Ranking variants of a minibinder against arsenate reductase

The target is arsenate reductase from Gammaproteobacteria.

Target sequence: MSVEVYGINNCDTVKKARRWLEQQQIEYRFHDFRKDGLEKSQLDEWCEQLGWQNVINRRSTSWRELDDETKQALNEAKAKQLMLNKPTLIKRPILNDGEQILNGFNEKAWEQVLR

Starting binder sequence: SLAKVLKILDKLIKYLDKEYKYFKKKVAEKRKKNKSPAFGKKYQKLINDDEDALDSLIELFDKVENKADIEKFLKAAAAIYKQIQDHIKDIENA

Structure prediction before any mutation:
Amino acid sequence: MSVEVYGINNCDTVKKARRWLEQQQIEYRFHDFRKDGLEKSQLDEWCEQLGWQNVINRRSTSWRELDDETKQALNEAKAKQLMLNKPTLIKRPILNDGEQILNGFNEKAWEQVLR
Amino acid sequence: SLAKVLKILDKLIKYLDKEYKYFKKKVAEKRKKNKSPAFGKKYQKLINDDEDALDSLIELFDKVENKADIEKFLKAAAAIYKQIQDHIKDIENA
């Protein structure tokens, strides 16, 4: 019944997702990684349901900052440590409607989940 | 061709990333001399703003297909360049 959205307030894709939810008159809570933090158990759940490779954002400035050795040796444990330390490494937004978790904003996918 | 344009746009991202890294380096250097929480909070916010702007530019890059997309990207890149340069001037005067 509760719709939870996670991300960074100033991210364009997160803003698009929030505007869409408001246009659909869907009540939701927004959690900002920088302001509200990130719990390890929460990240563990996302990685379990989505796969850590789908959770980590390889299209971000923080990914560009990683050296090639770190990228090549990446595994789930290292990826989680990196994401906890630098949450901008997490694909955003993340939607949790209490039953399903999605990452990234896709209007069609979110519509199907939230109907 | 679109392929040639995309290579140029990617080089612009790399250039802006280099300027962003320079800004972060200058903040770190000045932080050694200024331990106040206010200094740390101010410049962490500016670092976050620049990172978010660069991430938004990367999102635009991924969607470039036509002239209008290129124009939108270039406007954003110019604004980000000015933003980062203003931040560099700010930390250099701190």

Every structure and outcome described here comes from a model's prediction, and none from an experiment.

Would S56N strengthen how the starting binder grips the target?

Prediction: Yes, it strengthens modelled binding greatly. On the binder's second helix, S56 makes a hydrogen bond to target D12. Asparagine keeps that bond, adds hydrogen bonds to the backbone of target N10 and D12, and rests against C11 and D12. The longer amide side chain probably reaches backbone groups that serine cannot. This mutant becomes the running best.

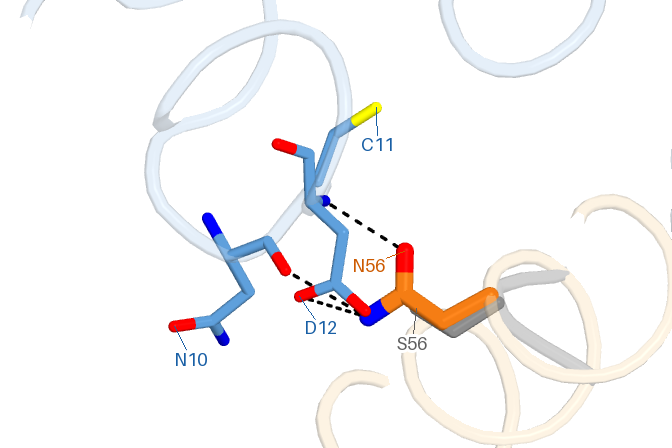
S56N beside target N10, C11 and D12, with the old side chain in gray, the new one in orange and target residues in blue. The close-ups each come from a single predicted structure, whose polar contacts are dashed; the discussion ignores those that don't recur across predictions.

Does the I13V/E59R mutant retain less affinity for the target than the running best?

Prediction: Yes, it is expected to retain far less. Binder I13, on the first helix, only grazes target R64, while E59, on the second, hydrogen-bonds to target T13. The mutant cannot be placed reliably on the target, so its contacts are unknown. Reversing a charge is chemically the more drastic replacement, but this pair does not separate the two effects.

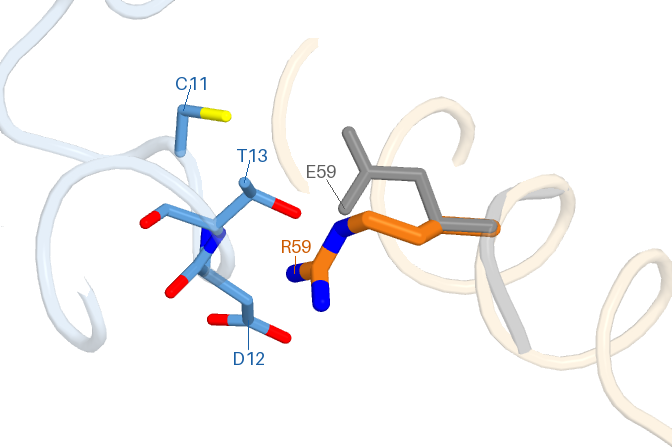
E59R overlaid on the earlier design's pose, near target C11, D12 and T13.

Does the K14D mutant bind the target more tightly than the running best?

Prediction: No, computed binding is essentially unchanged. K14, on the binder's first helix, hardly reaches target R64, whereas aspartate forms a salt bridge with it. Nearby packing shifts, and binder D17 comes close to the like charge of target E65, which may offset the new attraction. The replacement is not kept at this step.

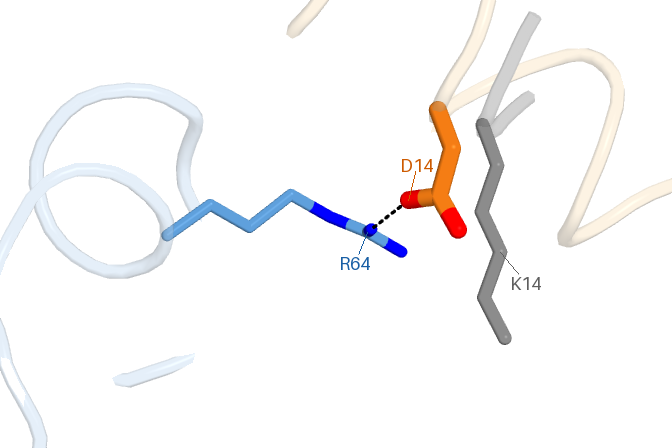
K14D beside target R64.

What does D52H do to affinity for the target?

Prediction: It lowers predicted affinity sharply. D52, on the binder's second helix, forms a salt bridge with target R34 and both touches and hydrogen-bonds to target N10. With histidine, no dependable complex emerges. A bulkier, mostly neutral ring is probably a poor substitute for a short carboxylate facing arginine.

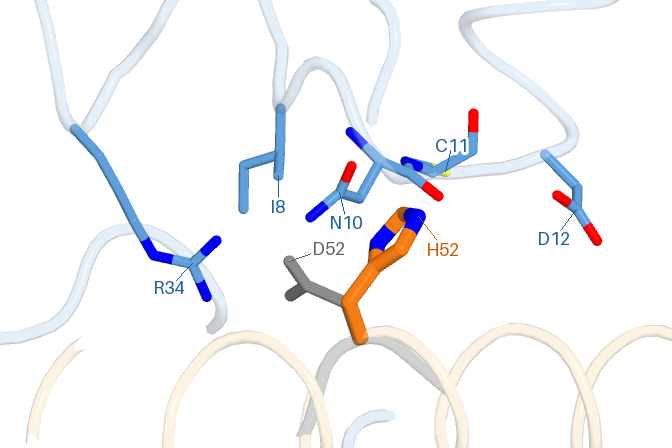
D52H overlaid on the earlier design's pose, among target I8, N10, C11, D12 and R34.

Weaker or stronger: the binder with N56I?

Prediction: Much weaker in the model, which leaves the bound arrangement uncertain. Binder N56 hydrogen-bonds to target D12 and to the backbone at N10 and D12, and an isoleucine side chain can make no such bonds. Taken with the serine comparison, this suggests that the position needs a polar group with the right reach, and that bulk alone does not serve.

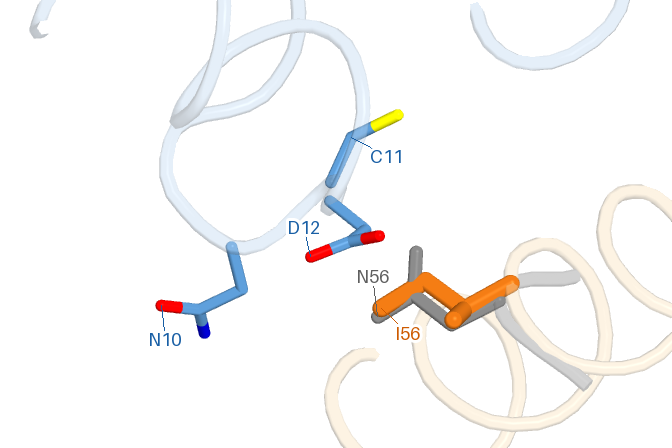
N56I beside target N10, C11 and D12.

What verdict would you give E51W for binding the target?

Prediction: Unfavorable; computed binding falls steeply. From the second helix, binder E51 forms salt bridges with target R34 and K86, hydrogen-bonds to T88 and lies against T61 and T88. The tryptophan mutant has no trustworthy placement. Its large, uncharged ring cannot form those salt bridges and may also crowd the site.

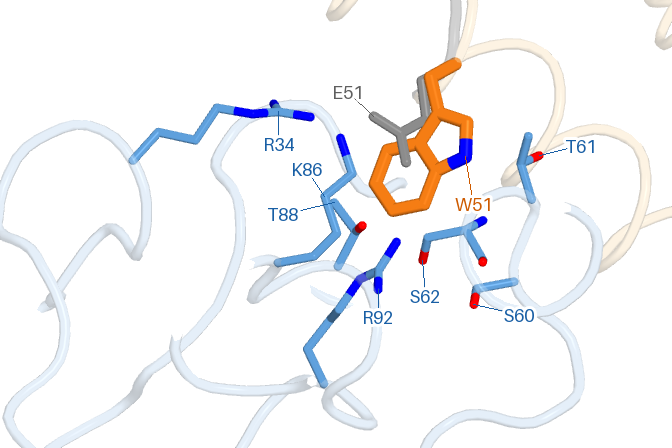
E51W overlaid on the earlier design's pose, with target residues including R34, T61, K86 and T88.

Would D55Q/D62E strengthen how the binder grips the target?

Prediction: No, the modelled grip is far weaker. Both positions lie on the binder's second helix. D55 pairs with target R92, touches S60 and hydrogen-bonds to the side chain and backbone of T61, while binder D62 pairs with target R59. The mutant yields no reliable complex. D55Q removes a charge and D62E only lengthens an acid, so the former is the likelier cause, though neither is tested alone.

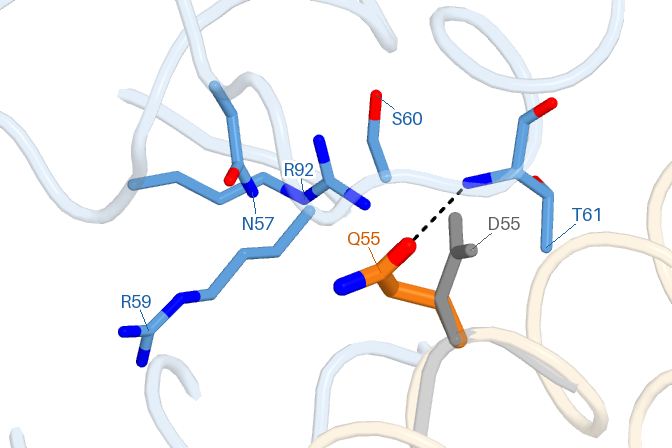
D55Q among target N57, R59, S60, T61 and R92.

Does the E59V mutant retain less affinity than the running best?

Prediction: Yes, its predicted affinity is far lower, and where it would sit is unclear. Valine cannot reproduce the hydrogen bond from binder E59 to target T13, and its branched side chain is less suited to a helix. Either could matter. The result also suggests that losing E59 could be enough to explain I13V/E59R.

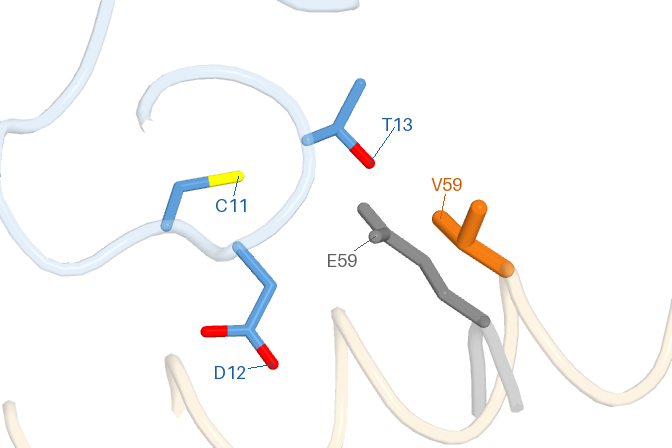
E59V near target C11, D12 and T13.

Does the I13A mutant bind the target more tightly than the running best?

Prediction: No, modelled binding is about the same. Alanine gives up the faint contact between binder I13 and target R64, while binder I58 picks up packing against target S60 and R64. Position 13 appears to contribute little in this design, which again points to E59R in the earlier pair. The running best keeps I13.

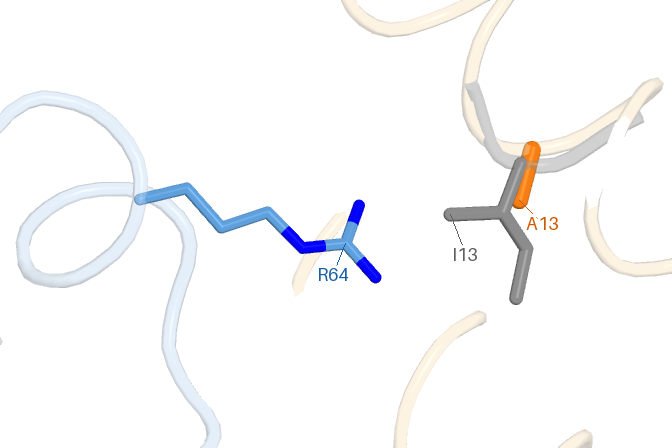
I13A near target R64.

What does N48I do to affinity for the target?

Prediction: It lowers computed affinity by a wide margin. N48, on the binder's second helix, lies against target R34, the arginine that binder E51 and D52 also engage. The model finds no convincing fit for the mutant. A branched hydrocarbon may suit this charged cluster poorly, but the lost packing contact alone does not explain so large a drop.

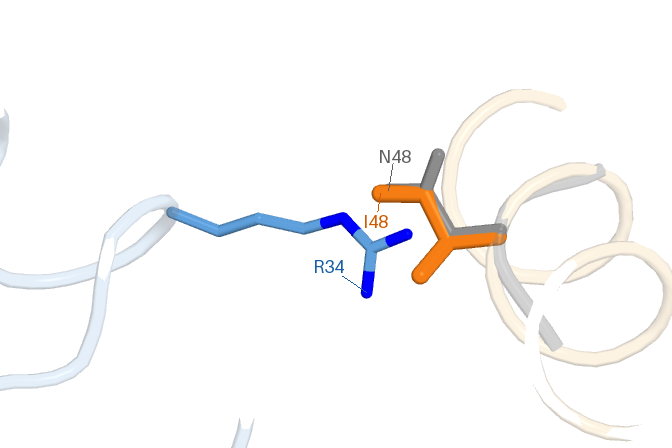
N48I overlaid on the earlier design's pose, beside target R34.

Weaker or stronger: the binder with Y20S?

Prediction: Weaker, as modelled. The ring of Y20, on the binder's first helix, rests on target T61, whereas serine makes no lasting contact. Binder E51 also loses its salt bridge to target R34, its hydrogen bond to T88 and its packing against T61. The tyrosine may therefore both cover T61 and help keep neighboring contacts aligned.

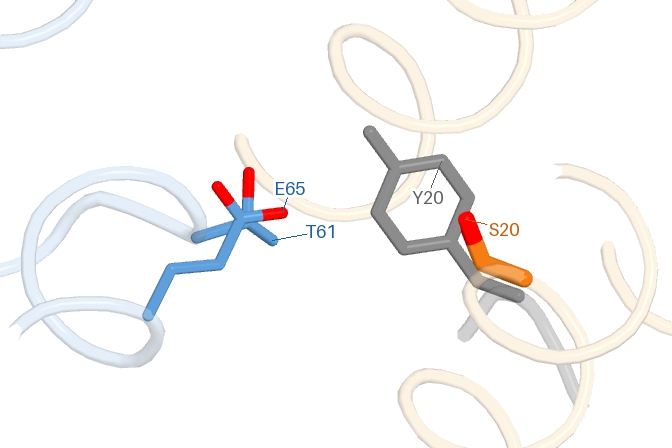
Y20S near target T61 and E65.

What verdict would you give D17V for binding the target?

Prediction: Favorable; computed binding rises greatly. D17, on the binder's first helix, just brushes target T61, and valine lightly touches T61, R64 and E65. Around it, binder I13 now packs against target R64 and binder K21 against target E65, although binder E51 loses its packing with T61 and nears the like charge of E65. Removing an acid near E65 plausibly lets the first helix settle more snugly. D17V joins S56N in the running best.

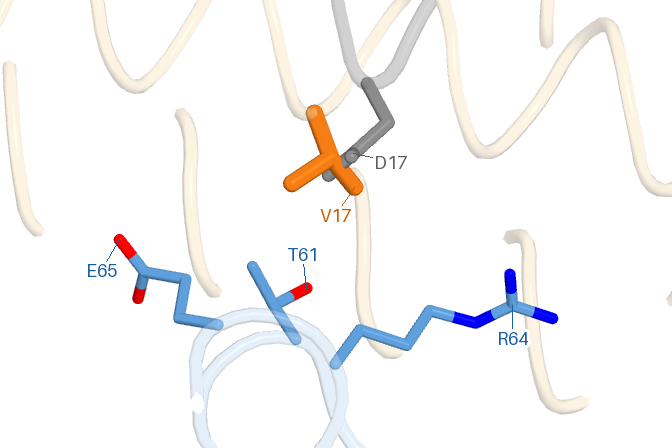
D17V near target T61, R64 and E65.

Would K14D/D62F strengthen how the binder grips the target?

Prediction: Yes, it strengthens predicted binding. Binder D14 again forms a salt bridge with target R64, which K14 scarcely reaches. At binder position 62, phenylalanine gives up the salt bridge to target R59 but still lies against it, as aromatic rings often do with arginine. The flat result for K14D alone hints that D62F helps, but that comparison lacks V17, so the credit stays with the pair. Both replacements enter the running best.

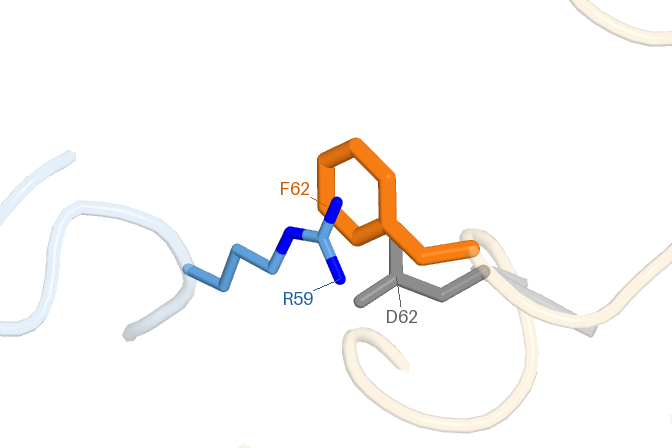
D62F beside target R59.

Does the D52Y mutant retain less affinity than the running best?

Prediction: Yes, it is expected to retain much less. Tyrosine packs against target N10, C11 and D12 and hydrogen-bonds to D12, but the aspartate's salt bridge to R34 and hydrogen bond to N10 are gone. Binder N56 also loses its bond to the target N10 backbone. As with histidine, a ring seems unable to replace the small acid, even when it finds new contacts.

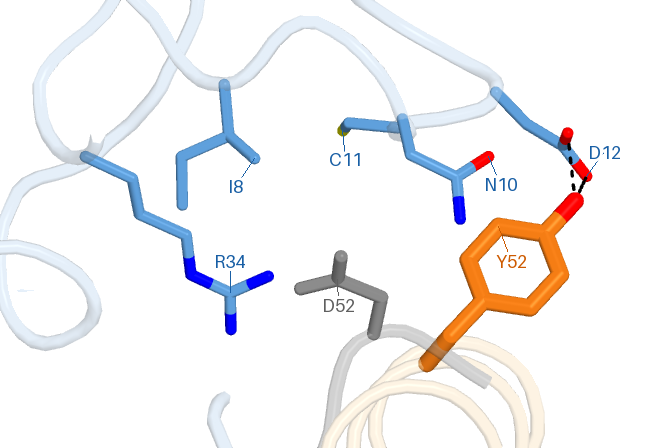
D52Y among target I8, N10, C11, D12 and R34.

Does the D49T mutant bind the target more tightly than the running best?

Prediction: No, computed binding hardly moves. D49, on the binder's second helix, only skims target N10, and threonine makes no persistent contact. Unlike D52, a helical turn away, this acid seems to have little to lose. The running best stands.

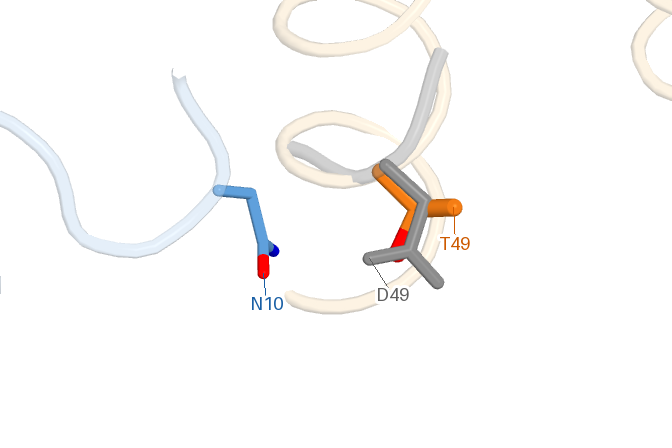
D49T near target N10.

What does R31F do to affinity for the target?

Prediction: It leaves predicted affinity about where it is. Position 31 lies on the binder's first helix, away from the interface, and neither arginine nor phenylalanine keeps contact with the target. That distance probably explains why such different chemistry matters so little. R31 stays.

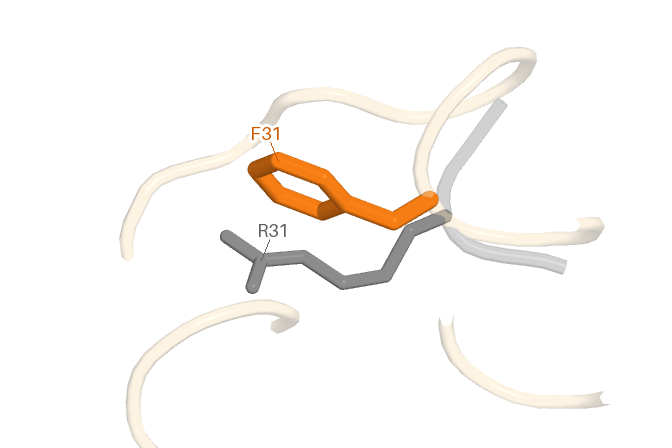
R31F, with no target residue close enough to be drawn.

Weaker or stronger: the binder with D49Y?

Prediction: Neither; modelled binding is about equal. Despite its size, tyrosine makes only the same glancing contact with target N10 as binder D49. The ring apparently finds no surface to settle on, and it is not adopted.

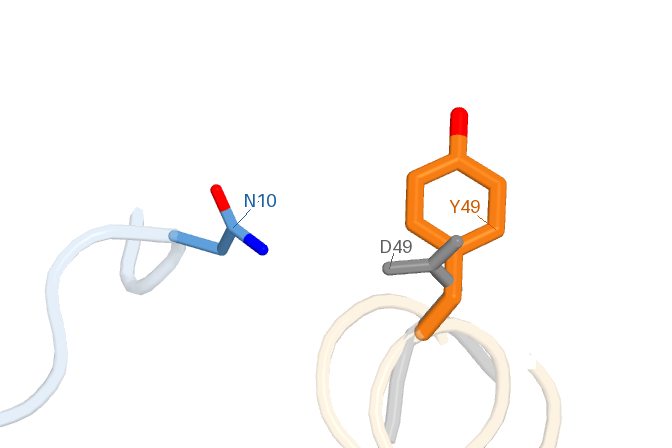
D49Y near target N10.

What verdict would you give E51Y/L54Y for binding the target?

Prediction: Unfavorable; computed binding drops heavily. On the binder's second helix, Y51 packs against target T61, S62 and T88 and hydrogen-bonds to the last two, but lacks the glutamate's salt bridges to R34 and K86. Binder Y54 touches target T61 as leucine does, while binder V17 loses its packing with T61 and binder I58 with S60. The lost charge would fit the E51W result, though crowding by Y54 may contribute.

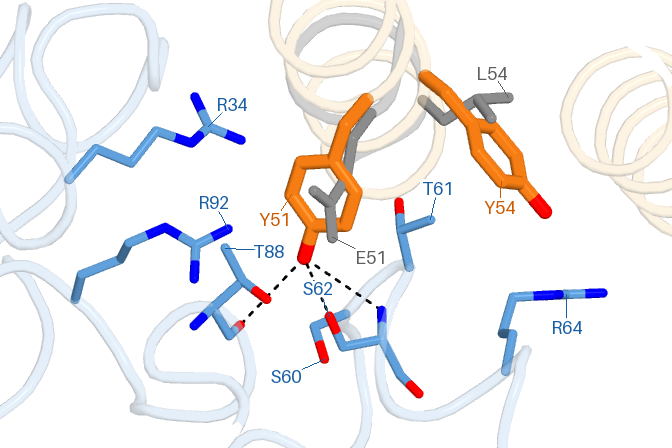
E51Y/L54Y with target residues including R34, S60, T61, S62 and T88.

Would D49H strengthen how the binder grips the target?

Prediction: No, modelled binding stays roughly where it is. Histidine loses the marginal contact between binder D49 and target N10 and forms no steady one in its place. With threonine and tyrosine also neutral, the position looks peripheral. D49 is retained.

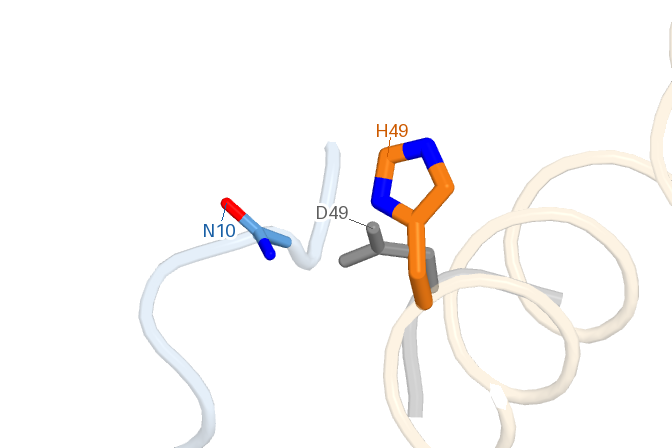
D49H near target N10.

The best design overall carries K14D/D17V/S56N/D62F. It is predicted to bind far better than the starting binder, and its interface is modelled with confidence.

Final binder sequence: SLAKVLKILDKLIDYLVKEYKYFKKKVAEKRKKNKSPAFGKKYQKLINDDEDALDNLIELFFKVENKADIEKFLKAAAAIYKQIQDHIKDIENA

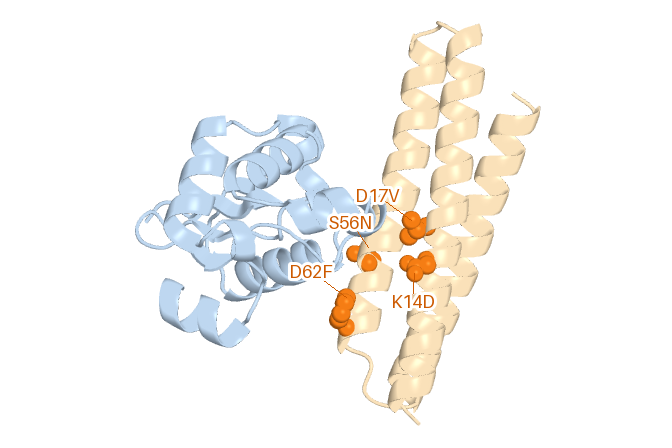
The whole final complex, with the target in pale blue, the binder in pale orange and the side chains that differ from the start as orange spheres.

The predictions favor a second helix that offers acids to the target's basic residues: binder E51 to R34 and K86, D52 to R34, and probably D55 to R92. They also favor asparagine at binder position 56, bonding to the target backbone at N10 and D12, and at position 48, beside target R34. Binder E59 appears worth keeping, although it shows no steady contact in the final complex. Position 62 accepts an aromatic ring against target R59, favored here together with D14 opposite target R64.

On the binder's first helix, the predictions favor a small nonpolar side chain at 17 and tyrosine at 20, which join L54 in covering target T61 in the final design. Binder positions 13, 31 and 49 tolerate the single replacements tried, without gain. The changes to avoid, by these predictions, are rings in place of the acids at 51 and 52, branched hydrophobic side chains at 48, 56 and 59, an acid at 17 and a small polar residue at 20.